# Substitutions in a minibinder against the aspartate carbamoyltransferase regulatory chain

The surface covered by the binder comprised a short helix, an exposed strand edge and neighbouring loops on the aspartate carbamoyltransferase regulatory chain of a Planctomycetota bacterium. The 63-residue minibinder laid its first helix across this surface and paired its first strand with the target's. All structures and binding changes described here were computational predictions, not experimental observations.

Target sequence: MSTTEPSTGSSTRIRQVEAISNGTVVDHIPSAVTLKVAQLLTGSNDQVFVGMNLRSSRSARKGVVKIAGRELDARILSCLALIAPEATVSIIRDYGVVKKFAVPVPDRFEGVARCANPNCVTTHERWTTRFQVVSRQPLIVRCIYCERSFAGADLSLL

Starting binder sequence: NKEEEDYRETARIFSKLKEMVDEIIENGGTLLIGPKPDPDKNIEVFIEAPFVEFAEDILKEIQ

Predicted structure:
């Protein structure tokens, strides 16, 4: 009986993307937010590789985004923490991983996402949005203004 | 210019795919997006799904 399709090293397209000389790889991205992460990371001229809903030997599916030449700053890392808190980041130099880390999830998020409550004062006014983390698994945040709670992945990034 | 056209086409394709993410996941689909060998497009999109008709429908939507 045929087993599940292997997801590593079998495709020329996959190997071409994995051979970036310098750049950033974000891995272990939930399928539902993989394209959101891709848009967060992609600049106007960046070459990008995206794999969404990739098969694995386990039943869980995941996504990956690779961006050639891009470095992550503190704002991008904060956005990643909100929408993909279990993701892993790898920095690539000379075709090798020079740094690998889990996305750090802070206690608070400020100025990175819109509040999803249409009645929140931040929806109609120029206030910096602020969220307190109230659960980490799953990541749930509470707006300090309207006190409504949301899954981090459901929020729209600024 | 060609560089600006390629950027807009990439953004359009991403926007269309984002509208269909839940449907793709629900139907067991996998997306691969990468640098294109096709000189007429900035990116190349592959979709793998249990049913070929579904994959063809998604590709048609992003045309």
């Amino acid at each position: 009986m045929s087993t599940t399709e292997p997801s590593t090293g079998s495709s020329t397209r996959i190997r071409q993307v994995e051979a970036i000389s310098n750049g950033t790889v974000v891995d272990h991205i939930p399928s539902a937010v993989t394209l959101k992460v891709a848009q967060l990371l992609t600049g106007s001229n960046d070459q990008v590789f995206v794999g969404m809903n990739l098969r694995s030997s386990r039943s869980a599916r995941k996504g990956v985004v690779k961006i050639a030449g891009r470095e992550l700053d503190a704002r991008i890392l904060s956005c990643l923490a909100l929408i993909a808190p279990e993701a892993t980041v790898s920095i690539i130099r000379d075709y090798g991983v020079v740094k690998k880390f889990a996305v750090p999830v802070p206690d608070r998020f400020e100025g990175v996402a819109r509040c999803a409550n249409p009645n929140c004062v931040t929806t109609h006014e120029r206030w910096t949005t602020r969220f307190q983390v109230v659960s980490r698994q799953p990541l749930i945040v509470r707006c300090i203004y309207c006190e409504r709670s949301f899954a981090g992945a459901d929020l729209s990034l600024l | 210019n060609k560089e600006e056209e390629d950027y807009r086409e990439t953004a359009r394709i991403f926007s269309k795919l984002k509208e269909m993410v839940d449907e793709i996941i629900e139907n067991g689909g996998t997306l691969l997006i990468g640098p294109k060998p096709d000189p007429d497009k900035n990116i190349e999109v592959f979709i793998e799904a249990p049913f070929v008709e579904f994959a063809e429908d998604i590709l048609k939507e992003i045309q």

Each candidate was built from, and compared with, the running best, initially the starting design.

## I33K

I33K, in the binder's first strand, ranked far lower. The isoleucine had rested against target V50 while their backbones hydrogen-bonded. The lysine variant could not be placed reliably, perhaps because a charge was poorly tolerated beside this nonpolar strand pairing.

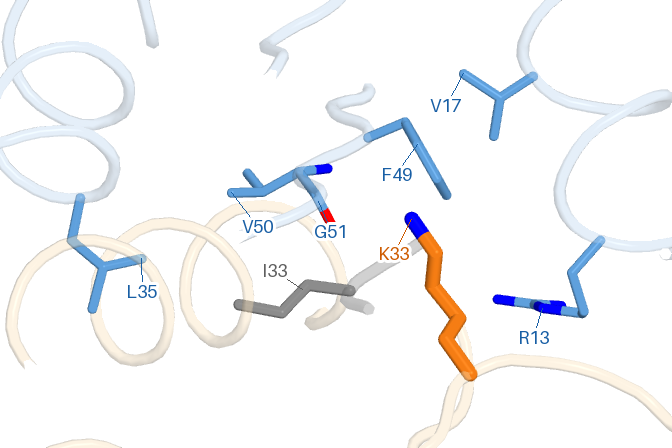
I33K is overlaid on the earlier pose, with the old side chain gray, the new one orange and target residues, including F49, V50 and G51, blue. Throughout, dashed lines are the polar contacts of just the one model drawn; the text goes by what most predictions agree on, which may be fewer bonds.

## L17V

The first-helix substitution L17V was predicted to be very harmful. Leucine had only grazed target L35, yet valine left the binding mode uncertain. So marginal a contact did not explain the loss, although valine's shorter, β-branched side chain may have disturbed the binder's own packing.

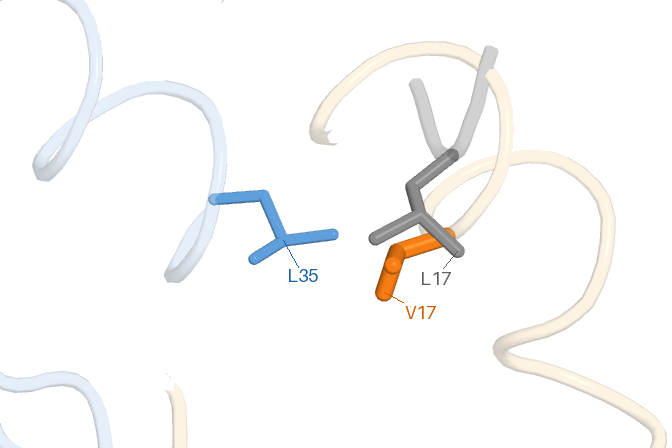
L17V is shown beside target L35.

## I25V

With I25V, the candidate was predicted to bind far more weakly. Near the end of the first helix, isoleucine had leaned on target S31 and A32. Removing one carbon left no dependable model of the complex, suggesting that reach mattered here.

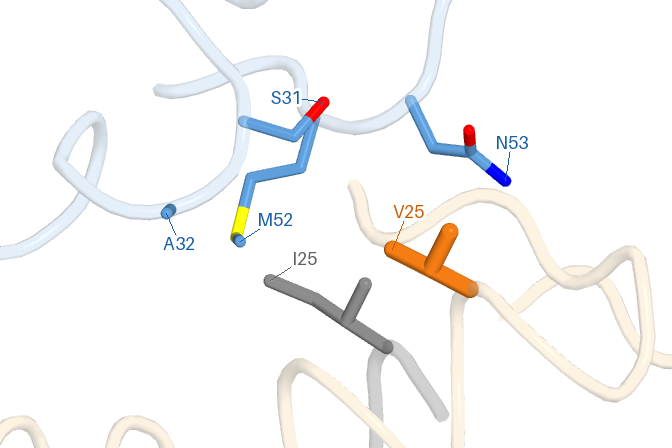
I25V appears with target S31, A32, M52 and N53.

## K18D

K18D ranked far higher and became the running best. In the first helix, lysine had lain against target L35 and Q39, hydrogen-bonding to the latter. Aspartate kept the L35 contact and formed a salt bridge with target K36, plausibly replacing charge repulsion with attraction. Elsewhere, binder F14 gained contacts with target V48 and V50, and binder E3 with target N45, while binder V21 and T30 parted from target L35 and L54, respectively.

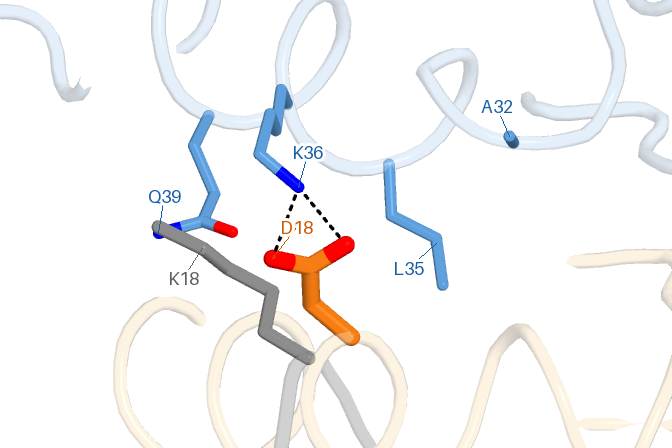
K18D is shown with target A32, L35, K36 and Q39.

## V21T

V21T, a helical turn further along, was predicted to be helpful and was carried forward. Threonine, similar to valine in shape but bearing a hydroxyl, met the same target residues, A32 and M52. The benefit may have arisen nearby: binder L17 settled against target L35, binder D18 hydrogen-bonded to target Q39, and binder I25 exchanged target A32 for M52.

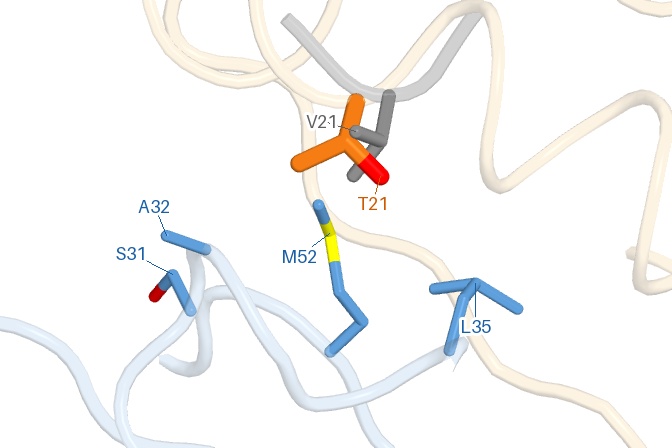
Target S31, A32, L35 and M52 are drawn around V21T.

## F46W

F46W, in the second strand, left the ranking essentially unchanged and was not retained. Phenylalanine had contacted target R15, whereas tryptophan contacted I14, apparently trading one loop contact for another.

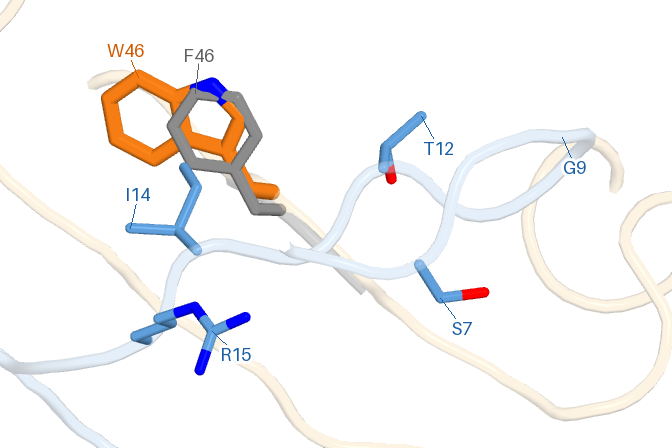
F46W appears near target T12, I14 and R15.

## A11M and K36S

The candidate combining binder substitutions A11M and K36S was predicted to bind more tightly, becoming the running best. In the first helix, alanine had made no persistent target contact, but the longer, flexible methionine reached target Q39 and T42. The binder's loop position 36 had no stable partner on the target before or after. The added packing offered a plausible explanation, but neither substitution was tested alone.

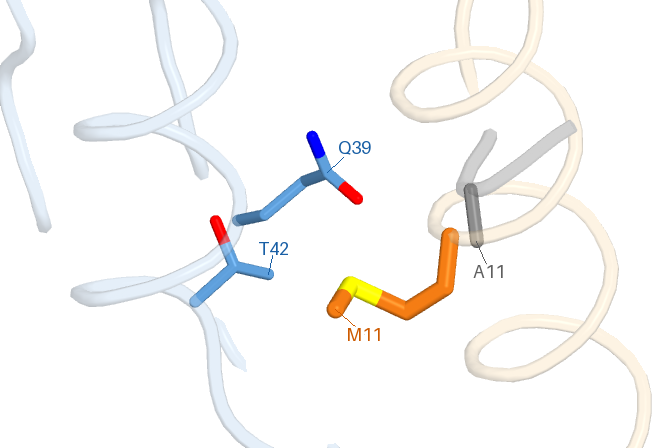
A11M is shown with target Q39 and T42.

## L31R

A far lower ranking followed L31R in the first strand. Like leucine, arginine lay against target M52 and kept the backbone hydrogen bond to it. Binder Y7 lost target T42, and binder D18 its hydrogen bond to target Q39, but the main cost may have been placing a charge against nonpolar methionine.

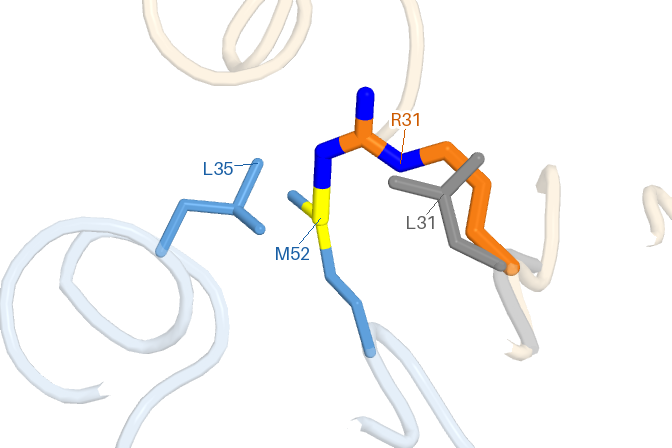
L31R appears beside target L35 and M52.

## S15V

S15V was predicted to be harmless but offered no advantage, and was not kept. Serine and valine both merely brushed target Q39, suggesting that this first-helix position was peripheral.

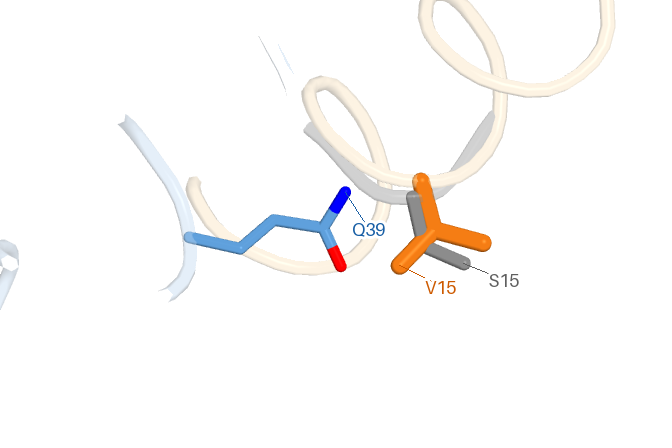
S15V is drawn with target Q39.

## L31I

L31I ranked about level with the running best, which stayed in place. Isoleucine preserved both the packing and the backbone hydrogen bond with target M52. Binder Y7 and D18 lost the same contacts as with L31R, strengthening the inference that arginine's penalty came from its own side chain.

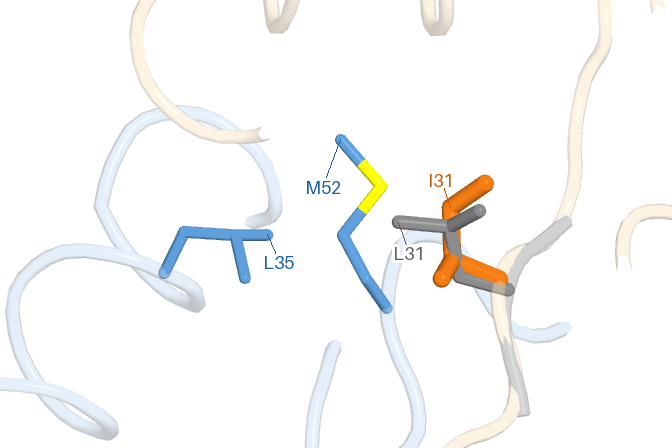
Target L35 and M52 are shown alongside L31I.

## F46E

Predicted binding changed little with F46E, which was not adopted. In the running best, the ring touched target T3 and R15; glutamate instead formed a salt bridge with R15. The target's arginine thus seemed to accept either an aromatic or an acidic neighbour.

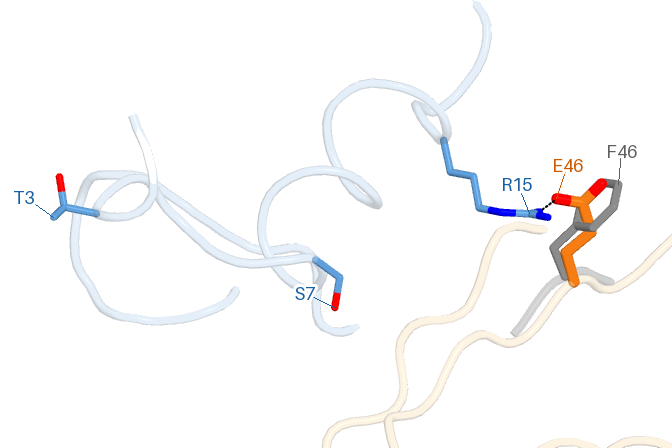
F46E appears with target T3, S7 and R15.

## D18E and G28E

Together, D18E and G28E were predicted to be harmless, and neither was carried forward. Binder E18 retained the contact with target L35 and the hydrogen bond to Q39, but lay against target K36 without the salt bridge. Binder loop position 28 only skimmed target N53 and R61 with either residue. Unless the substitutions offset each other, that particular salt bridge appeared dispensable with an acidic residue still present.

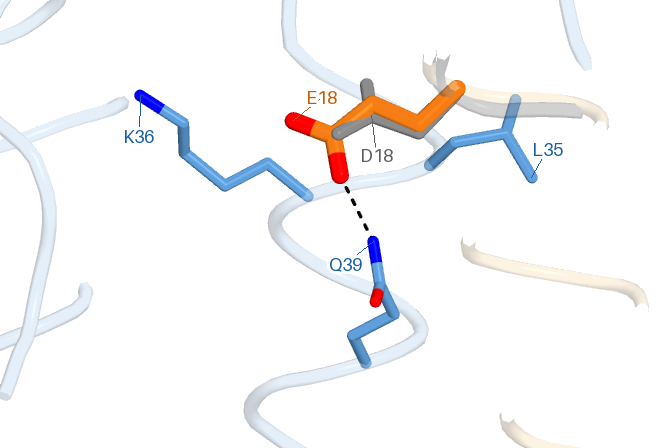
D18E is shown with target L35, K36 and Q39.

## Y7K

Y7K, early in the first helix, ranked about the same and was set aside. Tyrosine had spanned target T42, G43 and S44, whereas lysine met only G43. Broad coverage of this loop apparently added little, although binder F46 also gained a contact with target I14.

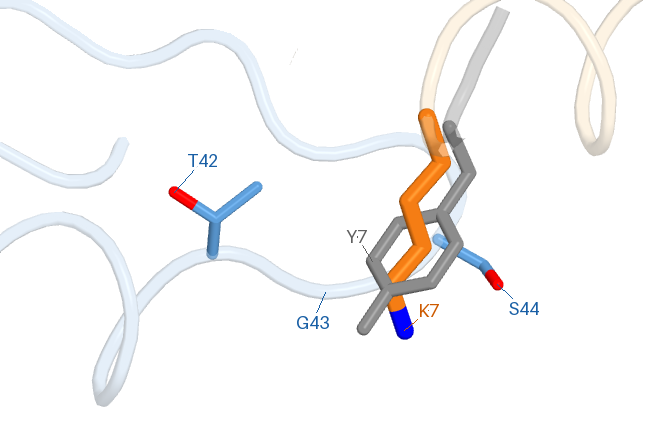
Y7K appears beside target T42, G43 and S44.

## T30D

The first-strand substitution T30D was predicted to be neutral, so threonine remained. It had touched target L54 and hydrogen-bonded to R61 and the N53 backbone. Aspartate instead rested against target N53 and L54 and formed a salt bridge with R15. One set of polar interactions seemingly compensated for another.

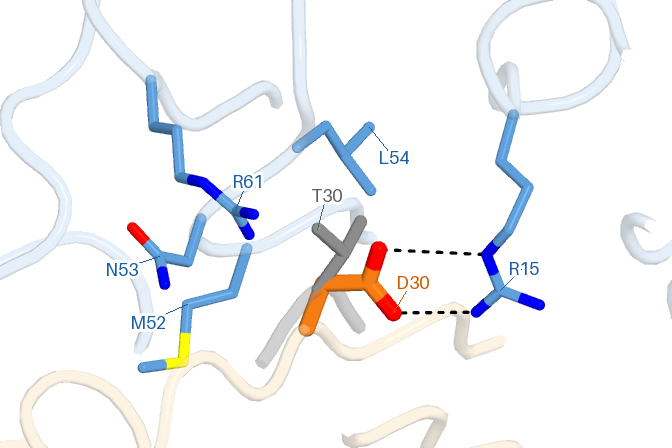
T30D is drawn with target R15, N53, L54 and R61.

## T30E

T30E also ranked alongside the running best without displacing it. The longer glutamate kept the contact with target L54 and replaced threonine's hydrogen bonds with one to the target's R55 backbone, plus salt bridges to R55 and R61. The cost of removing water from these charges may have offset their attraction.

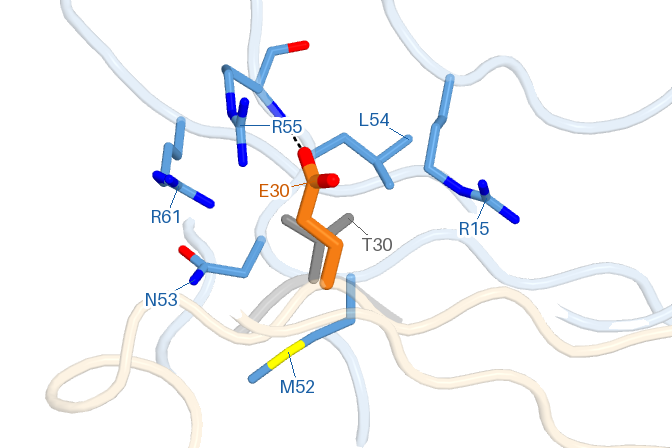
T30E appears with target L54, R55 and R61.

## L17Y

The L17Y candidate was predicted to bind more weakly and was dropped. Tyrosine contacted target L35, as leucine had, but binder I33 lost its packing against target V50. The bulky ring may have displaced the strand; taken with L17V, this suggested a site fitted to leucine's size and shape.

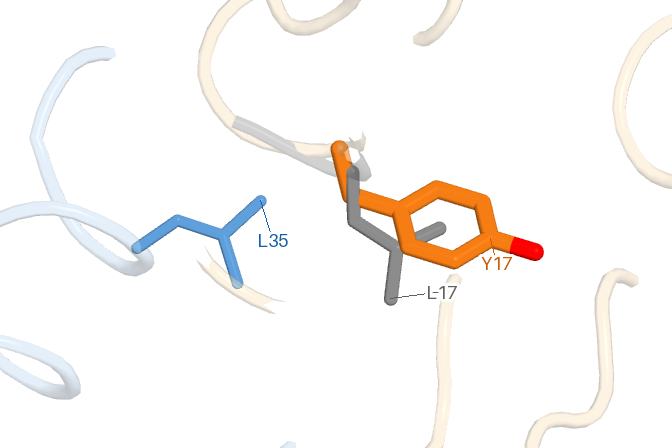
L17Y is shown next to target L35.

## The design with A11M, K18D, V21T and K36S

The overall best design carried these four substitutions, ranked far higher than the start and had a confidently predicted interface.

Final binder sequence: NKEEEDYRETMRIFSKLDEMTDEIIENGGTLLIGPSPDPDKNIEVFIEAPFVEFAEDILKEIQ

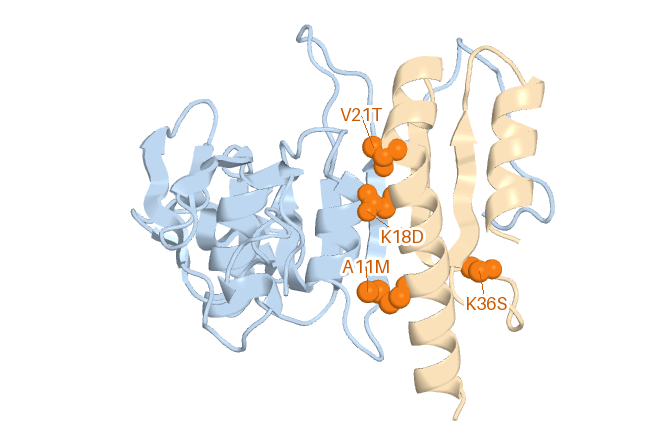
The final complex shows the target in pale blue and the binder in pale orange, with the substituted side chains as orange spheres.

The predictions favored a closely fitted, largely nonpolar interface. On the binder's helix, F14 covered target A38, Q39, T42, V48 and V50, while binder L17 met target L35, and binder T21, I24 and I25 gathered around target M52. On the binder's strand, leucine or isoleucine at 31 and isoleucine at 33 paired with target M52 and V50, respectively.

The preferred binder also had an acidic residue at 18 facing target K36, threonine over valine at 21, and methionine at 11 together with serine at 36. Binder positions 7, 15, 30 and 46 tolerated the alternatives tried. The predictions argued against positive charge at binder positions 18, 31 and 33, a shorter side chain at 25, and either valine or tyrosine at 17.